# A nanobody against a DUF1934 domain-containing protein from Brevibacillus

Target sequence: MQDVLLDLHSKQRSGGQLEEVTQRYHSKAVAKPSGWFFSYHESIGDVGEVRTVLKISDAEVTILRQGSLEMKQRFQSGVSTESIYHSPFGRFRMKVHTRRMQVTKEGNRPTAVDISYQLWLNDAYVGEVDLAFQLDWR

Starting nanobody, numbered sequentially along the chain: QVQLVESGGGLVQPRGSLRLSCAASGFLNRYIFSSWYRQAPGKEREMVSTIITGDNEANYSDSVKGRFTISRDNAKNTVYLHMNSLKPEDTAVYYCNAVGLWSSPWGQGTQVTVSS

Here is the predicted structure of the unmutated complex.
Amino acid sequence: MQDVLLDLHSKQRSGGQLEEVTQRYHSKAVAKPSGWFFSYHESIGDVGEVRTVLKISDAEVTILRQGSLEMKQRFQSGVSTESIYHSPFGRFRMKVHTRRMQVTKEGNRPTAVDISYQLWLNDAYVGEVDLAFQLDWR
Amino acid sequence: QVQLVESGGGLVQPRGSLRLSCAASGFLNRYIFSSWYRQAPGKEREMVSTIITGDNEANYSDSVKGRFTISRDNAKNTVYLHMNSLKPEDTAVYYCNAVGLWSSPWGQGTQVTVSS
Repeated sequence: MQDVLLDLHSKQRSGGQLEEVTQRYHSKAVAKPSGWFFSYHESIGDVGEVRTVLKISDAEVTILRQGSLEMKQRFQSGVSTESIYHSPFGRFRMKVHTRRMQVTKEGNRPTAVDISYQLWLNDAYVGEVDLAFQLDWR
Repeated sequence: QVQLVESGGGLVQPRGSLRLSCAASGFLNRYIFSSWYRQAPGKEREMVSTIITGDNEANYSDSVKGRFTISRDNAKNTVYLHMNSLKPEDTAVYYCNAVGLWSSPWGQGTQVTVSS
């Protein structure tokens, strides 16, 4: 496994308001035939601690969270997904329509992922999200 | 992240009622759920109730089931806690929280005191 710094930038536009979030994680990276896997830890408010895996392939990006919040969210350009996820406070349904997903590579290593998507929670429209990962392989 | 401001706390007699409000400065639907917590003097903060965005499914701690009701008004970006049959044990600072995938803001709290 190799140490990779993972910078997450999220821009969320909902109800005419913009929210930006920036986070930095120390990840462990491994290559498999199906793509690159980046593992790191997140704290999600008072919900608790999760172990997170970012899977990057040419056509698809997946975020898997395990622990206090369990979810698996797939992103693929032009694709809508709908999944039911579990939290300490109950289950919820999350619908995502991926407008665009782009992976930037240097050689065989991903260095950036940019995702633009629409989000619904339990059929309630949330808004638009631009999600960016920057991967520093040092 | 949005700002959350609680109101409606105060001094109330046992078996009385209060309604707490949690006003958000922005769009609450961006969060997965909204919650009320409370913290009594010398005790750890504990969950009181949650409400999930969209279908408005509510959950309650055992200590408040049947007495408290959580609700939300999406047009006003406000979450409520209707507290009935209040007991001295309900005396605490009540906090509003919203939990999202990327941020989870907290309010500053409102005091509820149930006289004995």

All structures here are models, and every verdict on binding comes from computation, not experiment.

## Tyrosine 31 to aspartate

The binder's Tyr31, in CDR1, forms a hydrogen bond with the target's Glu19. When it is replaced by aspartate, predicted binding is reduced. Asp31 loses that bond and only grazes target Leu121. A short, negatively charged side chain is probably a poor partner for a glutamate, which carries the same charge.

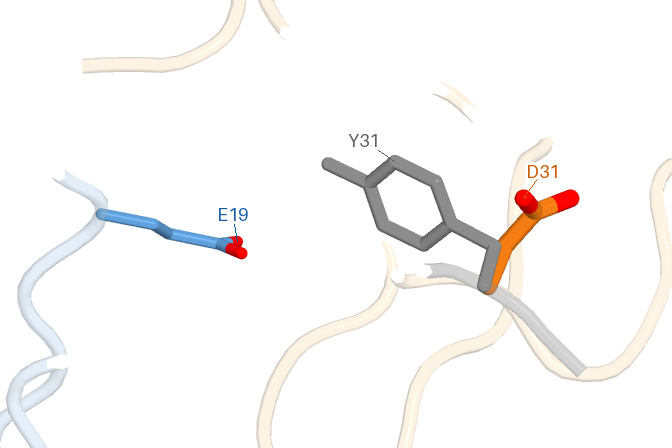
Tyrosine 31 to aspartate near target Glu19, with the old side chain gray, the new one orange and target residues blue, as in every close-up. Throughout, dashed lines are the polar contacts of just the one model drawn; only those that persist from model to model count as bonds in the text.

## Asparagine 29 to glutamine, tyrosine 31 to lysine, serine 103 to alanine

Binder Asn29 lightly brushes target Leu121 and Ala124 to Val126, while binder Tyr31 and Ser103, the latter in CDR3, both hydrogen-bond to target Glu19. Changing all three brings a large predicted loss. No reliable bound arrangement emerges, so new contacts cannot be assigned. Removing both hydroxyl groups that engage Glu19 is a plausible cause, but no single substitution can be blamed.

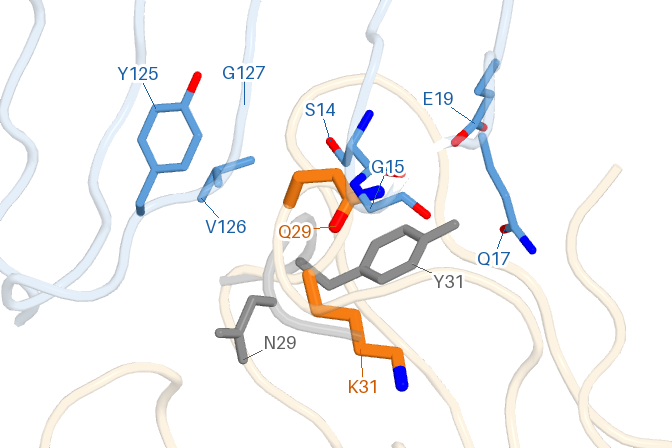
Asparagine 29 to glutamine and tyrosine 31 to lysine, overlaid on the earlier design's pose near target Ser14, Glu19 and Val126.

## Glycine 54 to tyrosine, aspartate 55 to serine, leucine 101 to tyrosine

In the binder's CDR2, Gly54 skims target Leu121, Asn122 and Ala124, and Asp55 rests against Asn122. In CDR3, Leu101 lies against target Met71 and Met94 and hydrogen-bonds through its backbone to Arg65.

Predicted binding is essentially unchanged, and the starting sequence remains the working design. Tyr54 now covers target Leu121 and Ala124, and Tyr101 adds target Tyr85, but Ser55 has no lasting contact. The effects may cancel, or each may be small.

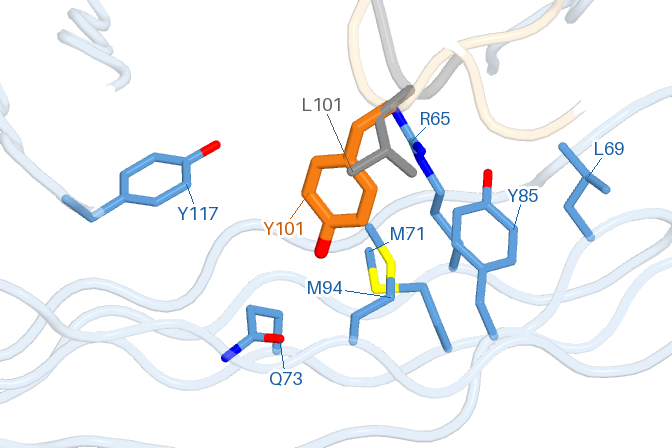
Leucine 101 to tyrosine among target Arg65, Met71, Tyr85 and Met94.

## Phenylalanine 33 to tyrosine

Phe33, in the binder's CDR1, sits against target Ser87 and Phe89. Tyrosine here leaves predicted affinity about the same and is not kept. The ring stays on Phe89 and trades Ser87 for Phe92, while the added hydroxyl finds no hydrogen-bond partner on the target.

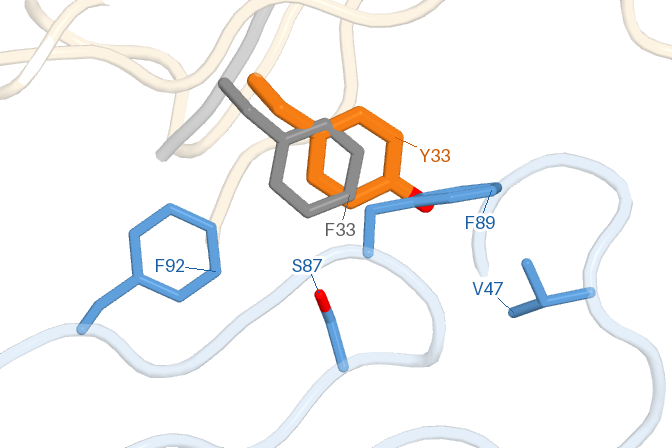
Phenylalanine 33 to tyrosine beside target Ser87, Phe89 and Phe92.

## Arginine 30 to phenylalanine, valine 99 to glutamate, tryptophan 102 to phenylalanine

Binder Arg30, in CDR1, makes a salt bridge with target Glu19 and hydrogen bonds to the backbone of Ser14 and Gln17. In CDR3, Val99 touches target Val47, and Trp102 spreads over target Leu8, Ser10, Gln12, Val21, Arg65 and Leu131.

Predicted affinity decreases for this candidate. Phe30 finds a broad surface that includes target Leu119 and Val126, Phe102 retains Leu8 and Leu131, and Glu99 makes only glancing contact with Val47 and Phe89. An unpaired charge at 99 could be costly, though this candidate alone cannot separate the substitutions.

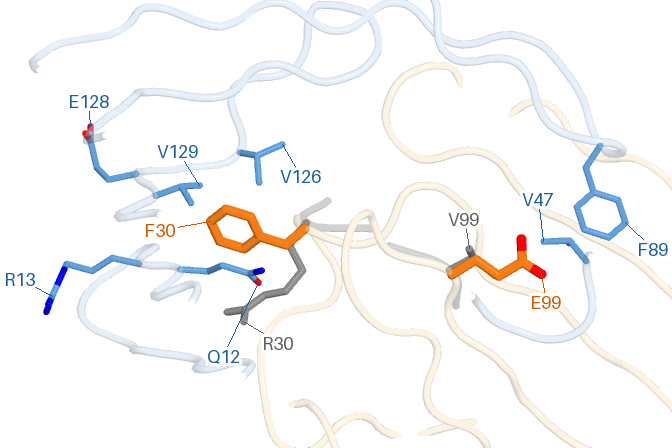
Arginine 30 to phenylalanine and valine 99 to glutamate, with target Gln12, Val47, Phe89 and Val126.

## Arginine 30 to phenylalanine

Here only binder Arg30 changes, giving up its salt bridge to target Glu19 and its bonds to the target backbone. Predicted binding is improved, and the candidate becomes the working design.

Phe30 lies across target Gln12, Arg13, Ser14, Leu119, Val126 and Gly127. Elsewhere, binder Gln1 gains a backbone-to-backbone hydrogen bond with target Glu20. Covering a partly nonpolar surface with a ring seems to outweigh the arginine's polar bonds, which must compete with water.

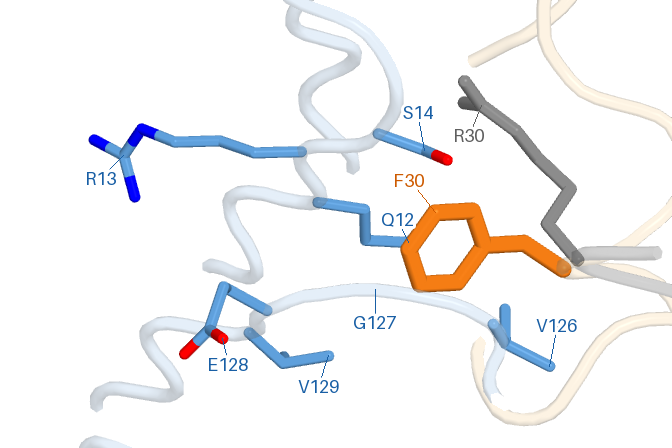
Arginine 30 to phenylalanine against target Gln12, Arg13, Ser14 and Val126.

## Phenylalanine 30 to tyrosine, tyrosine 31 to asparagine, serine 104 to threonine

Binder Phe30 occupies the surface just described, and Tyr31 both touches and hydrogen-bonds to target Glu19. Ser104, in CDR3, contacts target Ile44 and bonds to the backbone of Gly45.

The result is a predicted loss. Tyr30 gains hydrogen bonds to the backbone of target Arg13 and Glu128, but Asn31 no longer holds Glu19 and Thr104 drops the Gly45 bond. The cause is not isolated, although every candidate that removes Tyr31 fares worse.

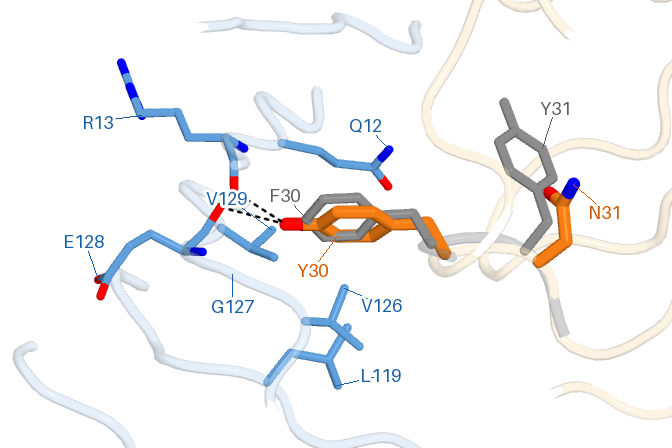
Phenylalanine 30 to tyrosine and tyrosine 31 to asparagine, with target Gln12, Arg13, Val126 and Glu128.

## Tryptophan 102 to phenylalanine

Binder Trp102 now rests on target Leu8, Ser10, Val21, Ile63 and Leu131, with a backbone hydrogen bond to Gln23. With phenylalanine, predicted binding is unchanged, and the tryptophan stays. The smaller ring preserves all of these except Val21, so it apparently fills the site adequately. Since this candidate differs from the earlier one carrying Glu99 only at that position, the glutamate accounts for that predicted loss.

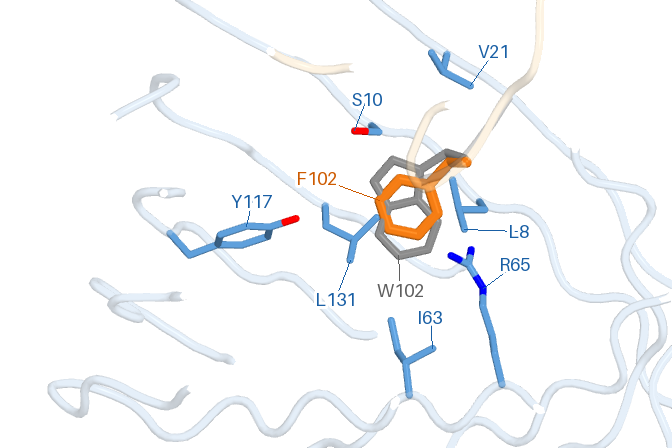
Tryptophan 102 to phenylalanine among target Leu8, Ser10, Val21, Ile63 and Leu131.

## Asparagine 29 to aspartate

The binder's Asn29 has only faint contact with target Leu121 and Val126. Aspartate produces no clear predicted gain or loss and is set aside. Its contacts are equally faint, suggesting that the charge stays in solvent at the rim of the interface.

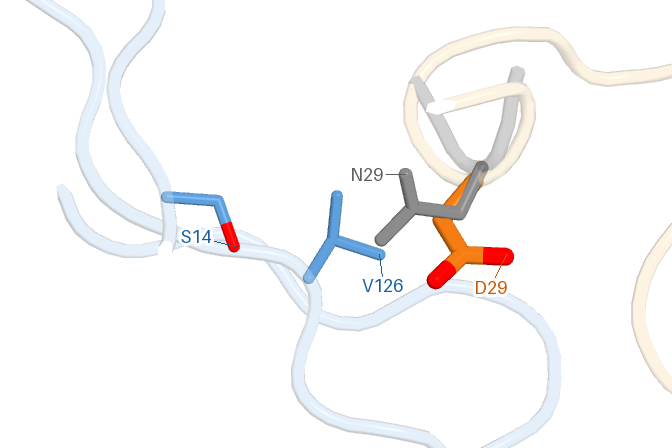
Asparagine 29 to aspartate near target Ser14 and Val126.

## Asparagine 29 to lysine

The same loosely engaged binder residue is given a longer, positive side chain. Predicted affinity holds steady, and Asn29 is retained. Lys29 does reach the target, bonding to Ser14 and the backbone of Val126 and leaning on that valine. Such exposed bonds may barely repay the cost of immobilizing a flexible chain.

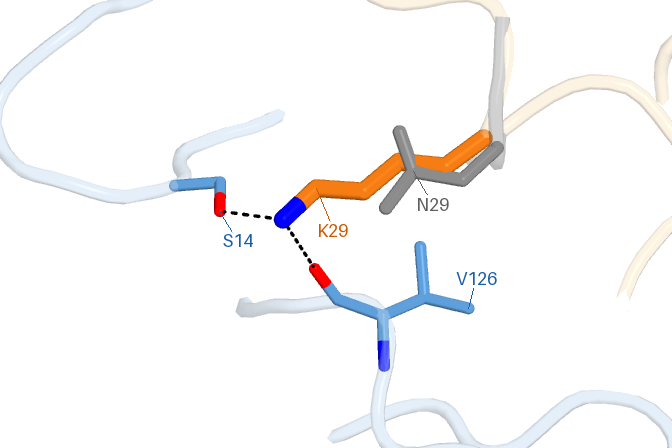
Asparagine 29 to lysine near target Ser14 and Val126.

## Serine 34 to isoleucine, glycine 54 to isoleucine, valine 99 to histidine

Binder Ser34, in CDR1, and Gly54 make no persistent contact with the target, and Val99 merely grazes target Ile44, Gly45 and Leu69. Predicted affinity increases, and all three substitutions enter the working design.

Ile54 settles on target Leu121, Asn122 and Ala124. His99 fits against target Ile44 and Leu69 and hydrogen-bonds to Tyr85, while Ile34 stays off the target. Binder Phe30 also shifts from target Leu119 and Val126 toward Gln17, Leu18 and Glu19. Filling the space at 54 and 99 is a likely explanation, but the credit belongs to the set.

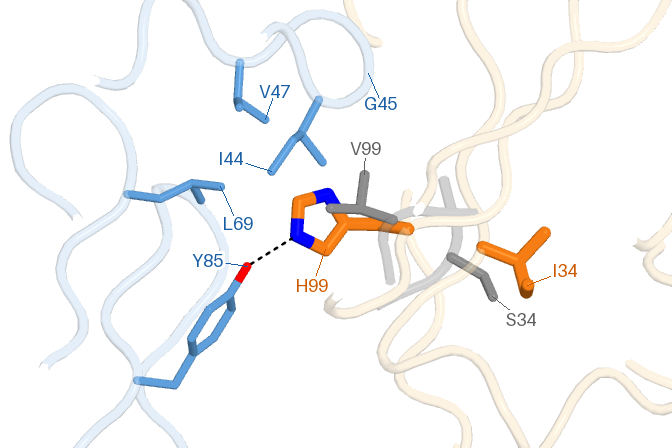
Valine 99 to histidine and serine 34 to isoleucine, with target Ile44, Gly45, Leu69 and Tyr85.

## Leucine 101 to tryptophan

Binder Leu101 contacts target Tyr85, Met94 and Leu119, and its backbone bonds to Arg65. Tryptophan leaves predicted binding much as it was and is not adopted. Trp101 keeps Met94, Leu119 and the backbone bond but loses Tyr85. The site seems to accept large side chains without rewarding the bulk.

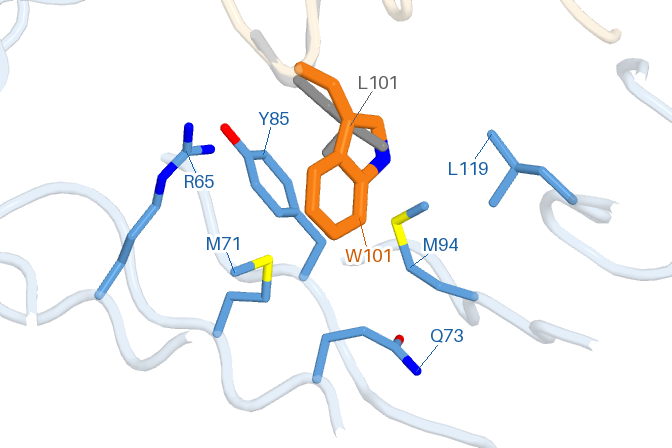
Leucine 101 to tryptophan among target Arg65, Tyr85, Met94 and Leu119.

## Tryptophan 102 to phenylalanine, with His99 present

In the current working design, binder Trp102 lies on target Leu8, Ser10, Ile63 and Leu131 and hydrogen-bonds to Tyr117. Predicted binding is unchanged by phenylalanine, so Trp102 remains. Phe102 holds on to Leu8 and Leu131 and exchanges the Tyr117 bond for a backbone bond to target Gln23, which may compensate.

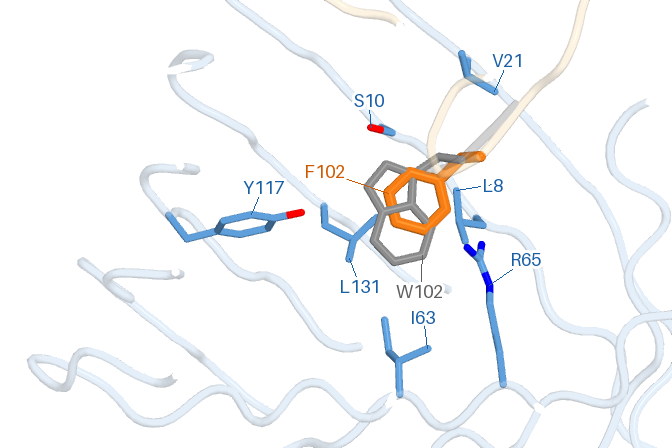
Tryptophan 102 to phenylalanine near target Leu8, Tyr117 and Leu131.

## Phenylalanine 33 to tyrosine, with His99 present

Binder Phe33 now touches target Ser87, Phe89 and Phe92. This time tyrosine yields a predicted gain and is carried forward.

Tyr33 keeps those contacts and adds a hydrogen bond to target Asp46. Binder His99 also bonds to Asp46, leaving Ile44, and binder Asn97 moves against the aspartate. The same substitution was neutral in the starting design, so the intervening changes, perhaps His99 especially, appear to give the hydroxyl a polar network to join.

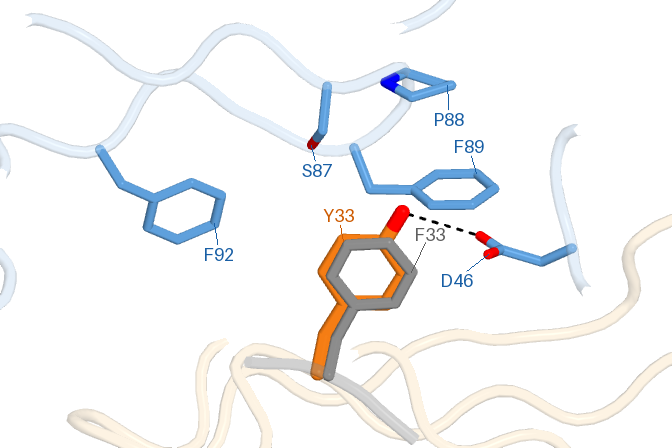
Phenylalanine 33 to tyrosine with target Asp46, Ser87, Phe89 and Phe92.

## Tryptophan 102 to phenylalanine, with Tyr33 present

Binder Trp102 still covers target Leu8, Ser10, Ile63 and Leu131 and bonds to Tyr117. Once again predicted affinity stays level, and the working design keeps tryptophan. Phe102 gives up Ile63 and Tyr117 but bonds to target Gln23 through its backbone. Aromatic cover of the two leucines, common to both rings, may be what counts.

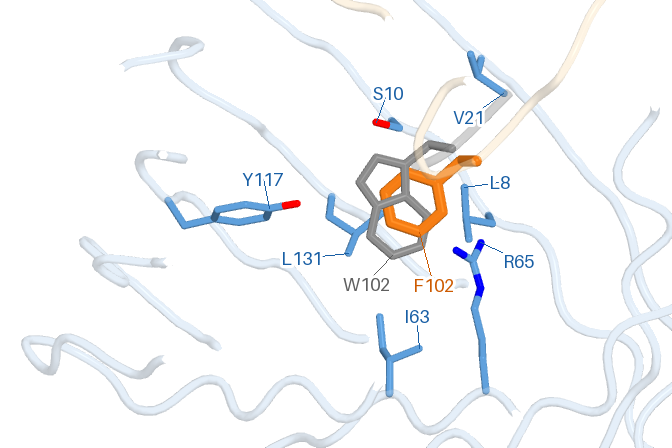
Tryptophan 102 to phenylalanine among target Leu8, Ser10, Ile63, Tyr117 and Leu131.

## Serine 103 to arginine

Binder Ser103 sits against target Val21. With arginine there, predicted binding is reduced, and the serine is kept. Arg103 still touches Val21 but forms no salt bridge with the nearby Glu19 or Glu20. Binder Gln1 and Val2 lose their backbone hydrogen bonds to those glutamates, and Phe30 slides back toward target Val126. The long side chain may crowd the binder's N-terminus off this strand.

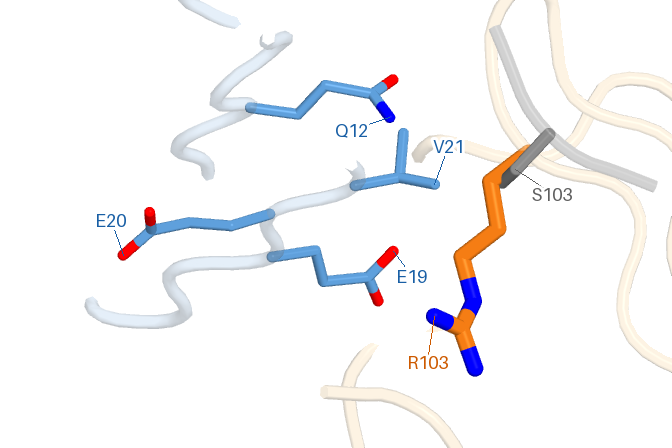
Serine 103 to arginine near target Gln12, Glu19, Glu20 and Val21.

## What the target asks of a binder

The best design carries Phe30, Tyr33, Ile34, Ile54 and His99. It shows a large predicted gain over the start, and its interface is modelled with confidence.

Final sequence: QVQLVESGGGLVQPRGSLRLSCAASGFLNFYIYISWYRQAPGKEREMVSTIITIDNEANYSDSVKGRFTISRDNAKNTVYLHMNSLKPEDTAVYYCNAHGLWSSPWGQGTQVTVSS

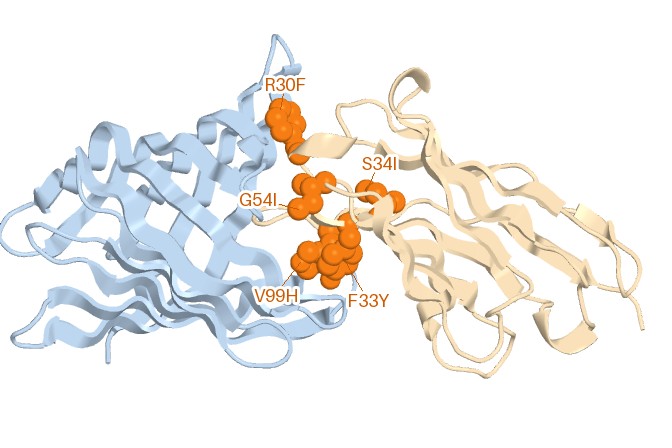
The final complex, with the target pale blue, the binder pale orange and the side chains that differ from the start as orange spheres.

Along the target stretch from Gln12 to Val21, the predictions favor phenylalanine over arginine at binder position 30, a tyrosine at 31 bonded to Glu19, and a small residue at 103 that leaves room for the binder's N-terminus. Around target Asp46, they favor hydrogen-bond donors, with binder Tyr33 alongside His99, while the tyrosine ring rests on target Phe89 and Phe92.

Nonpolar side chains carry much of the remainder. Either tryptophan or phenylalanine serves at binder position 102 over target Leu8 and Leu131, and leucine suffices at 101 against target Met94. Ile54, on target Leu121 and Ala124, is supported only together with Ile34 and His99.

The predictions argue against replacing Tyr31, particularly with aspartate, and against glutamate at 99 or arginine at 103. Extra bulk at 101 and charge of either sign at 29 bring no predicted benefit.